A minibinder against Campylobacter HslJ

We begin with a 79-residue minibinder that lays the edge of its sheet along a strand of its target, the putative heat shock protein HslJ from Campylobacter. All structures here are models, and every effect on binding is a computed estimate that no experiment has checked.

Target sequence: MKTLYLLPLMFFLYFFTACSSNADEANGQENLILKENQILNIEKISINGKIYDAKSAESKPNINFGADKFYGYSGCNRFFGSYQKNSKSMSIEDQSVASTQMLCHPLEVMEFEHLFLTNLQGNFKISYENDKLILDNGTMKIFFE

Starting binder: EEYKELQLATPVKPDPDDPEFHLVLVKKDGAIDVIEPKKGKNAAEEIKKAARKFAKEQGGKYEDELKTVLANVDRIAAQ

Modelled complex:
Amino acid sequence: MKTLYLLPLMFFLYFFTACSSNADEANGQENLILKENQILNIEKISINGKIYDAKSAESKPNINFGADKFYGYSGCNRFFGSYQKNSKSMSIEDQSVASTQMLCHPLEVMEFEHLFLTNLQGNFKISYENDKLILDNGTMKIFFE
Amino acid sequence: EEYKELQLATPVKPDPDDPEFHLVLVKKDGAIDVIEPKKGKNAAEEIKKAARKFAKEQGGKYEDELKTVLANVDRIAAQ
């Protein structure tokens, strides 16, 4: 029994009607995942549940994410590396992060920088809390402003 | 274009069997241009040679920064 000449036409008309209703949801998810090509200021980090407020010699610690590379300020030094984005996460290879070699005061600045940079690796879940970005690799959470 | 700082960068987690140095320019907005990476057992001497060559080609513009780069290479290589 050959029954199939009406299906293509009905699907075609139905597709035109359905496509416009989902645009905002897709846009909203893209806007909430990761903001690129802008400076994101760091408020604090947690390492295994312990909170370390951001410390710096000059400007606030920050990251700027490009398409596949990032750069920022870790409190004393500039740092840079490569990353890959997946759906709701981003990953940083252990060997891809480098930093400049300045020494700053007070010691708390160097302590924050060290903890931040040495844990800046692995796969980070991307989430938001009260409209503020959080990156979480299981060991470190980075809380942005 | 105009305001850049010549600096040394190294891996956050260095491999002692494969030393690595980057000669970089840090822009006013914090963006980084990597001029020359050097890796391997001779990386310290190679990056110092590259840094001197770059500073000379820039007409002495980076002379004070060069001194700091060379000192930092020697300090890190001695660790």

The binder's Leu8, Thr10 and Val12 form backbone hydrogen bonds with the target's Gln101, Ser99 and Val97, respectively. The binder's Ala9, Val24, Ile32 and Val34 gather around the target's Phe80, while its second helix reaches the target's Gln101. Each candidate mutates the binder and is compared with the best design so far, which we call the template.

Candidate 1. We change glutamine 7 to valine, leucine 8 to arginine and lysine 13 to arginine. Gln7 hydrogen-bonds to the target's Thr100, Leu8 pairs with its Gln101, and Lys13 engages its Asp94, Thr118 and Gln121. The calculation strongly disfavors this combination. Val7 cannot make a side-chain hydrogen bond, Arg8 bonds to Gln101 without the backbone pairing, and Arg13 keeps Thr118 but loses Asp94 and Gln121. These polar losses may add up.

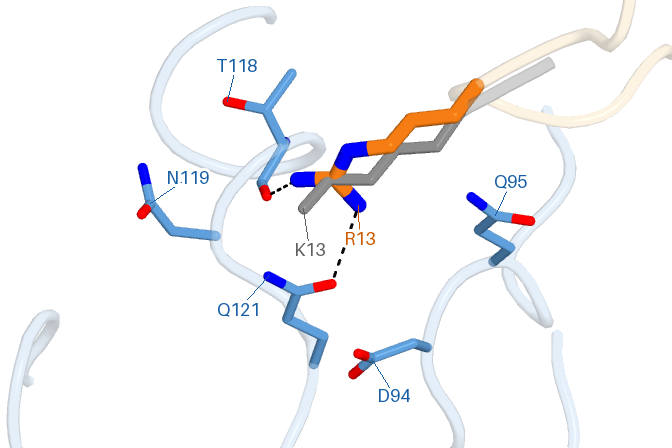
Lysine 13 to arginine, with the old side chain gray, the new one orange and the target's Asp94, Gln95, Thr118, Asn119 and Gln121 blue. Dashes in these pictures mark polar contacts in a single prediction; the discussion ignores those that don't recur across predictions.

Candidate 2. Leucine 8, paired with the target's Gln101, goes to valine, and valine 26, resting against its Arg78, goes to proline. Predicted binding is essentially unchanged, and the template stays. Val8 only grazes the target, Pro26 has no lasting contact, and the binder's Gln7 loses its hydrogen bond. The contacts do not explain why this costs so little.

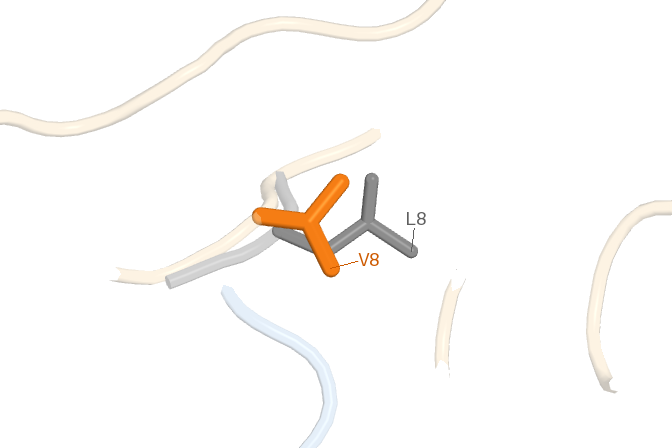
Leucine 8 to valine, with no target residue near enough to draw.

Candidate 3. Here we take leucine 8 to tyrosine and lysine 13 to phenylalanine, again at the target's Gln101 and its Asp94, Thr118 and Gln121. The pair is predicted to impair binding. Tyr8 leans on Gln101 without backbone pairing, and Phe13 touches the target's Gln95 and Thr118 without a salt bridge or hydrogen bond. Nonpolar contact may be a poor substitute along this polar edge.

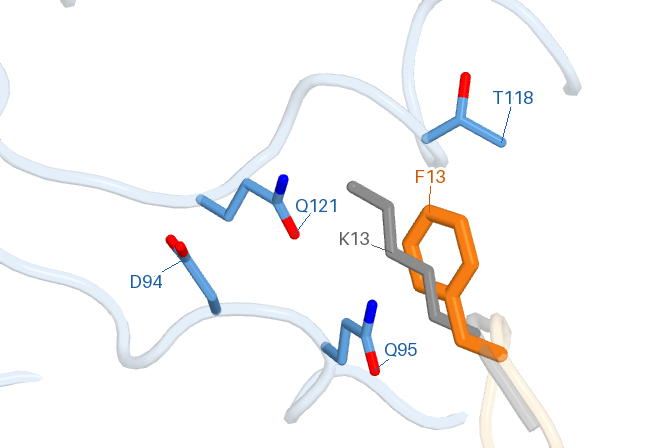
Lysine 13 to phenylalanine, near the target's Asp94, Gln95, Thr118 and Gln121.

Candidate 4. The mutations are glutamine 7 to alanine, alanine 9 to leucine and proline 11 to tyrosine. Gln7 bonds to the target's Thr100, Ala9 sits against Phe80 and Thr100, and Pro11 brushes Val97 and Ala98. Together they are predicted to destabilize the complex severely. Ala7 nearly lets go, while Leu9 and Tyr11 gain contacts. However, the binder's Val24 and Val34 leave Phe80, suggesting that the added bulk props the sheet away.

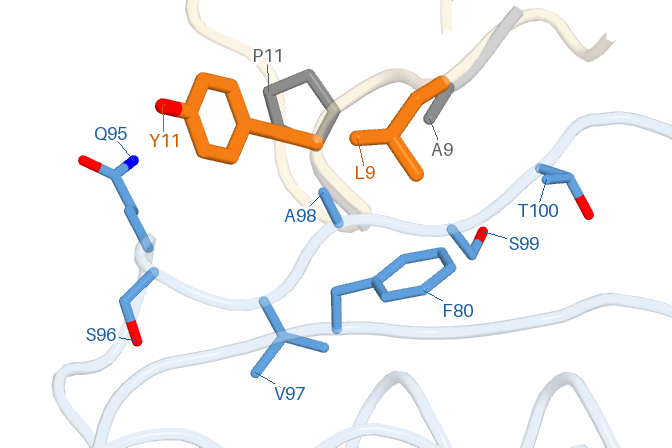
Alanine 9 to leucine and proline 11 to tyrosine, with target residues including Phe80, Ser96 and Ala98.

Candidate 5. Next come isoleucine 32 to valine, against the target's Phe80, and isoleucine 76 to arginine, against its Gln101. The calculation shows no real preference, so we keep the template. Val32 still reaches the ring, and Arg76 trades packing for a hydrogen bond to Gln101. Both positions seem to have some latitude.

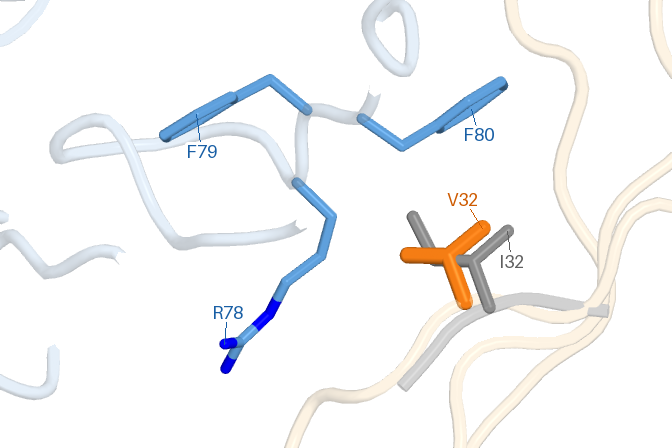
Isoleucine 32 to valine, beside the target's Arg78, Phe79 and Phe80.

Candidate 6. In the second helix we change threonine 68 to valine and isoleucine 76 to valine. Thr68 has no steady partner, and Ile76 touches the target's Gln101. This pair is predicted to improve binding and becomes the template. Val68 meets the target's Met102, a suitable partner for a nonpolar side chain, and Val76 retains Gln101. The binder's Gln7 also gains Met102, and its Leu8 and Thr10 settle against Gln101, so the whole region probably fits more closely.

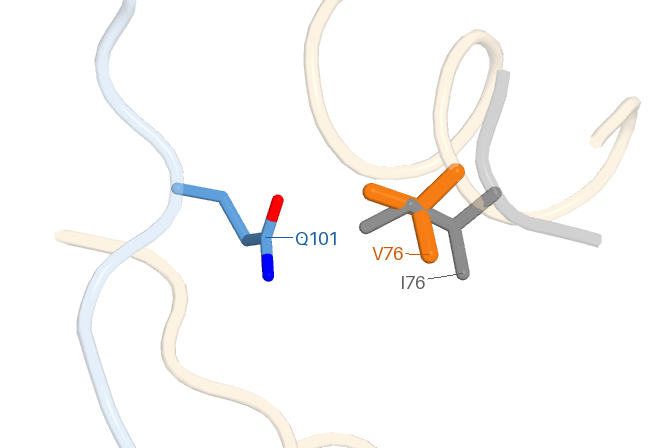
Isoleucine 76 to valine, next to the target's Gln101.

Candidate 7. Now we take histidine 22 to leucine, valine 26 to isoleucine and alanine 31 to glutamate. His22 makes no consistent contact, Val26 touches the target's Arg78, and Ala31 its Tyr71. The calculation favors the trio, and all three mutations enter the template. Leu22 joins the cluster around the target's Phe80, while Ile26 and Glu31 keep their predecessors' partners. Better burial of the ring is plausible, though we cannot separate the contributions.

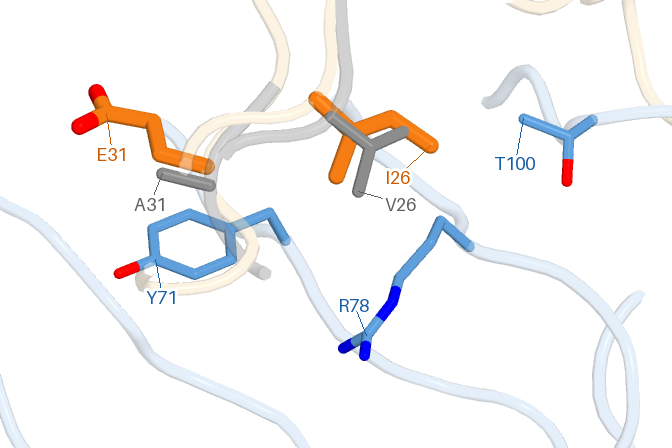
Valine 26 to isoleucine and alanine 31 to glutamate, with the target's Tyr71, Arg78 and Thr100.

Candidate 8. Alanine 9 to glycine accompanies isoleucine 32 to tyrosine. Both original residues touch the target's Phe80, with Ala9 also at Thr100 and Ile32 now also at Arg78. Binding is predicted to diminish sharply, and the model finds no reliable placement for the binder. Glycine might loosen the pairing strand, or tyrosine might crowd Phe80, but we have no contacts to consult.

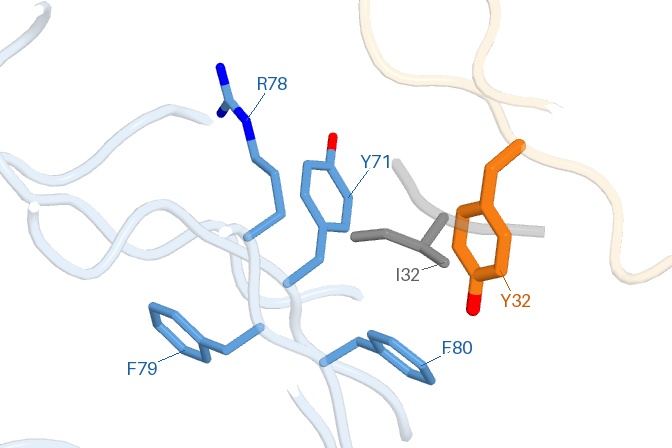
Isoleucine 32 to tyrosine, overlaid on the template's pose near the target's Tyr71, Arg78, Phe79 and Phe80.

Candidate 9. We try leucine 8 to glutamate, threonine 10 to isoleucine and arginine 75 to lysine. All three original residues hydrogen-bond to the target's Gln101; Thr10 also pairs with Ser99, and Arg75 touches Leu103. The set is heavily disfavored by the calculation, which yields no trustworthy arrangement. Isoleucine lacks threonine's hydroxyl and lysine is shorter than arginine, so the network around Gln101 may unravel.

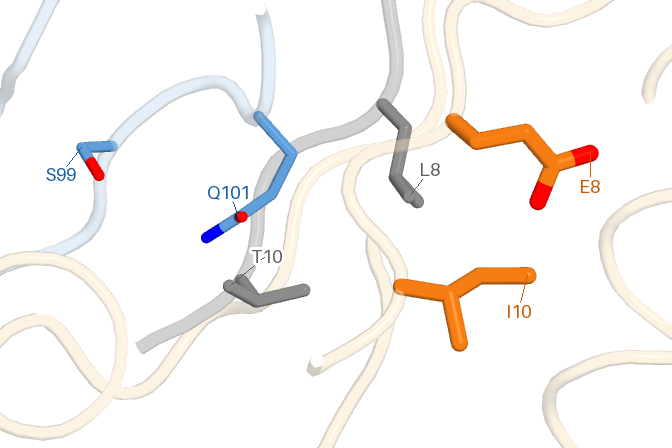
Threonine 10 to isoleucine and leucine 8 to glutamate, overlaid on the template's pose with the target's Ser99 and Gln101.

Candidate 10. This one combines leucine 8 to isoleucine, leucine 22 to lysine and asparagine 72 to serine. Leu8 and Asn72 bond to the backbone of the target's Gln101, and Leu22 touches its Phe80. The result is predicted to destabilize the complex. Ile8 and Ser72 lose those bonds, and the binder's Val68 and Arg75 leave the target's Met102 and Leu103. Lys22 still meets Phe80, but its charge may suit that nonpolar cluster poorly.

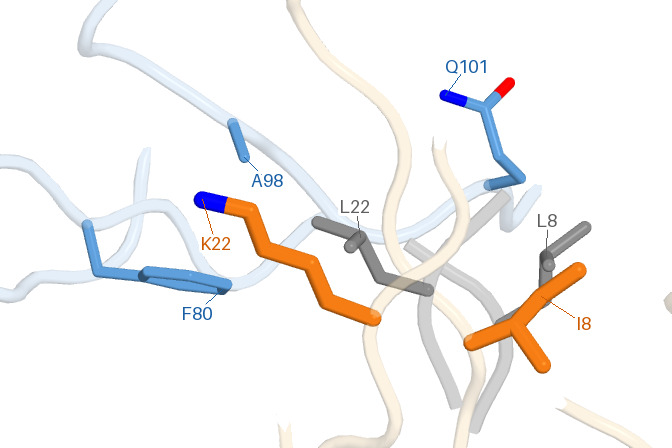
Leucine 8 to isoleucine and leucine 22 to lysine, with the target's Phe80, Ala98 and Gln101.

Candidate 11. We change glutamate 31 to aspartate at the target's Tyr71, isoleucine 32 to methionine at its Arg78 and Phe80, and arginine 75 to glutamate at its Gln101 and Leu103. These mutations are predicted to impair binding. Asp31 and Met32 keep their partners, but Glu75 disengages and the binder's Val68 slips off the target's Met102. A carboxylate cannot donate arginine's hydrogen bond, which may loosen the helix's hold.

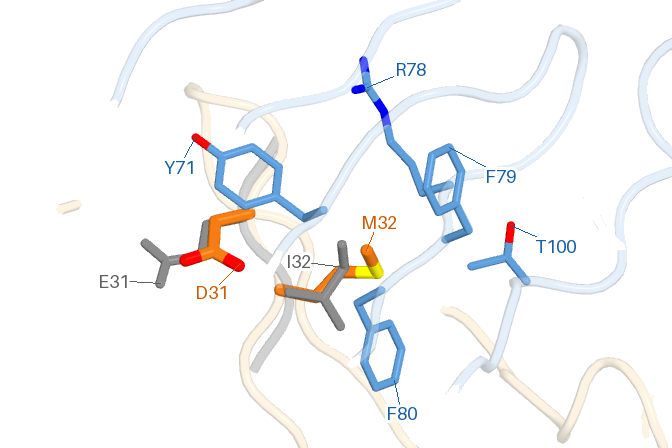
Isoleucine 32 to methionine and glutamate 31 to aspartate, with target residues including Tyr71, Arg78 and Phe80.

Candidate 12. Isoleucine 26, against the target's Arg78, goes to phenylalanine, and glutamate 31, against its Tyr71, goes to tryptophan. The calculation disfavors this by a wide margin. The rings add contacts with the target's Thr100 and Gly66, and the binder's Glu5 gains a salt bridge to Arg78. Yet the binder's Gln7 loses its hydrogen bond and its contact with the target's Met102, so the bulk may tilt the binder.

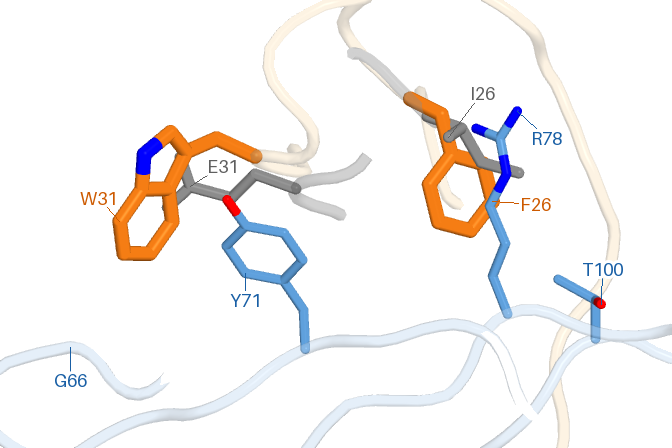
Isoleucine 26 to phenylalanine and glutamate 31 to tryptophan, with the target's Gly66, Tyr71, Arg78 and Thr100.

Candidate 13. We pair aspartate 29 to phenylalanine with isoleucine 32 to leucine. Asp29, in a loop, skims the target's Tyr71, while Ile32 lies against its Arg78 and Phe80. A large destabilization of the complex is predicted, with no dependable binding geometry. Valine and methionine at 32 both allowed docking, which casts some suspicion on a disturbed loop, although leucine is not cleared.

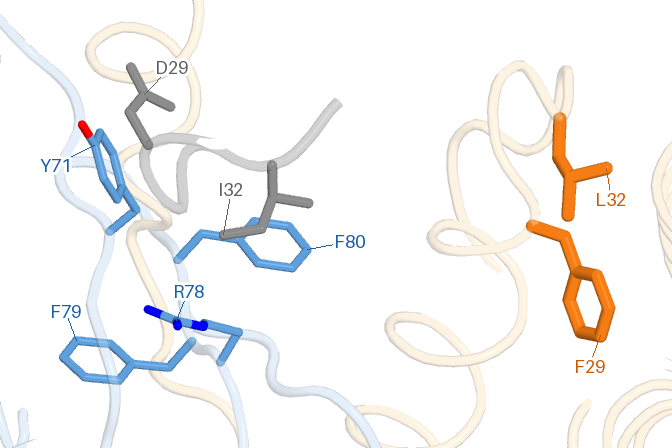
Isoleucine 32 to leucine and aspartate 29 to phenylalanine, overlaid on the template's pose with the target's Tyr71, Arg78, Phe79 and Phe80.

Candidate 14. Lysine 13, now bonding to the target's Thr118 and Gln121, goes to tyrosine, and leucine 22, at its Phe80, goes to valine. Predicted binding holds roughly level, and the template stands. Tyr13 loses Gln121 but touches the target's Gln95 and keeps the bond to Thr118's backbone, which phenylalanine could not make. Val22 leaves Phe80, so either that contact is dispensable or tyrosine compensates.

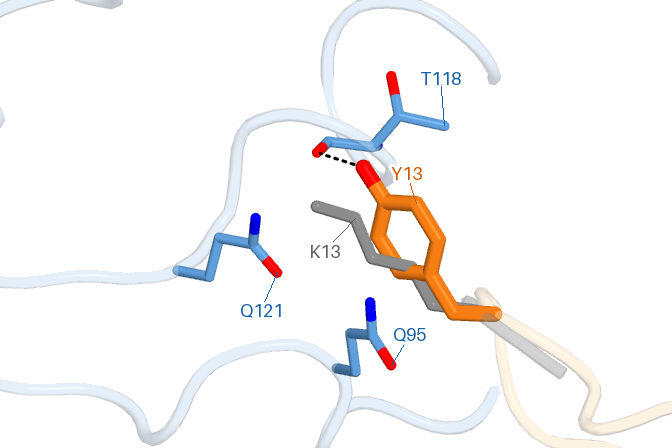
Lysine 13 to tyrosine, with the target's Gln95, Thr118 and Gln121.

Candidate 15. Here alanine 9, against the target's Phe80 and Thr100, goes to histidine, and aspartate 29, just reaching its Tyr71, goes to serine. The pair is predicted to diminish binding greatly. Ser29 remains peripheral and His9 adds the target's Ser99, but the binder's Gln7 loses its grip on Thr100 and Met102. Although the binder's Lys13 regains its salt bridge, position 9 again appears short of room.

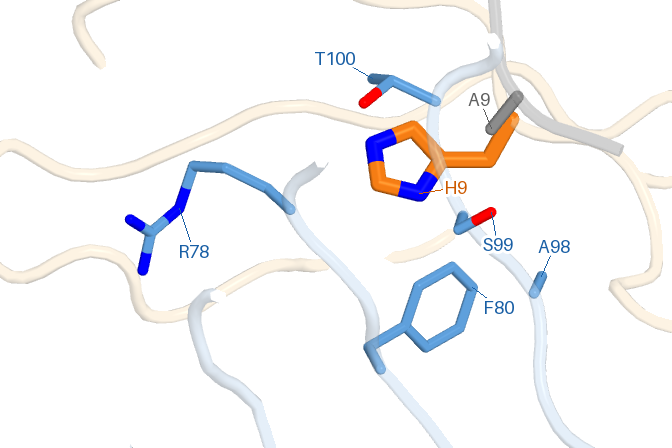
Alanine 9 to histidine, among the target's Arg78, Phe80, Ala98, Ser99 and Thr100.

Candidate 16. We make leucine 8 to lysine, aspartate 29 to phenylalanine and glutamate 31 to leucine. Leu8 pairs with the target's Gln101, Glu31 touches its Tyr71, and Asp29 brushes the same ring. This combination is predicted to impair binding severely, leaving the binder's position uncertain. Phe29 recurs from candidate 13, but without contacts we cannot assign the cause.

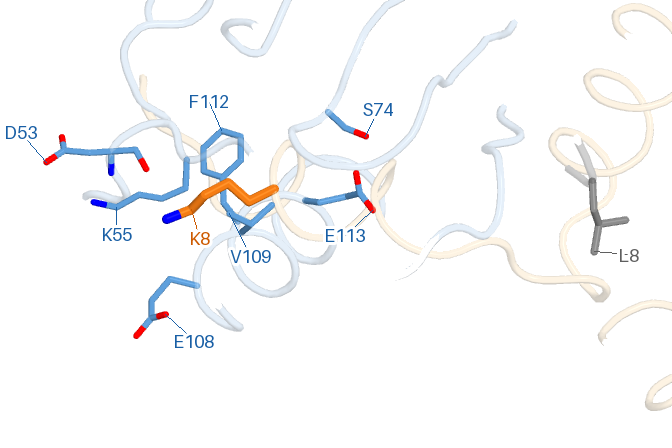
Leucine 8 to lysine, overlaid on the template's pose, with target residues including Asp53, Lys55, Glu108 and Phe112.

The best design is candidate 7, which carries Leu22, Ile26, Glu31, Val68 and Val76. The calculation favors it strongly over the start and models its interface with confidence.

Final binder: EEYKELQLATPVKPDPDDPEFLLVLIKKDGEIDVIEPKKGKNAAEEIKKAARKFAKEQGGKYEDELKVVLANVDRVAAQ

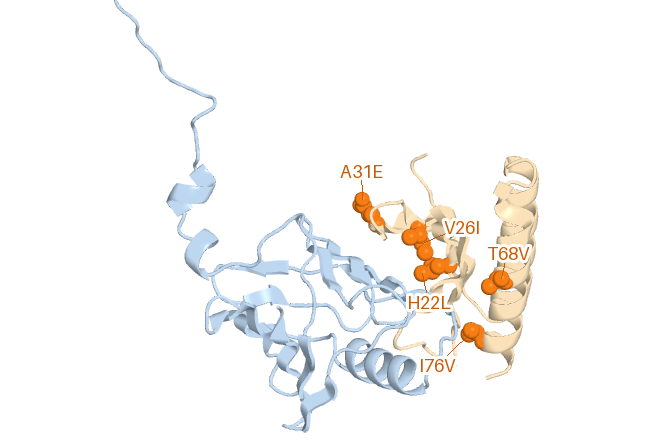
The final complex, with the target pale blue, the binder pale orange and the side chains that differ from the start as orange spheres.

So what does HslJ want? The predictions favor a binder strand paired with the target's Val97, Ser99 and Gln101. Along that strand, they favor Gln7 and Thr10 for hydrogen bonds, Leu8 against Gln101, a small alanine at 9, and Val12 against the target's Leu117 and Thr118. Position 13 accommodates lysine or tyrosine, both able to bond to Thr118's backbone.

Around the target's Phe80, the preference is for moderate aliphatic side chains at binder positions 22, 24, 32 and 34, flanked by Ile26 at the target's Arg78 and Glu31 at its Tyr71. From the helix, the models favor Val68 against the target's Met102, Val76 against Gln101, and the donors Asn72 and Arg75 at Gln101's backbone.

The things to avoid, judged only from combined mutations, are replacing Ala9, putting large rings at 26, 29, 31 or 32, and stripping hydrogen bonds from around Gln101. Extra contacts are not expected to help when they displace the existing fit.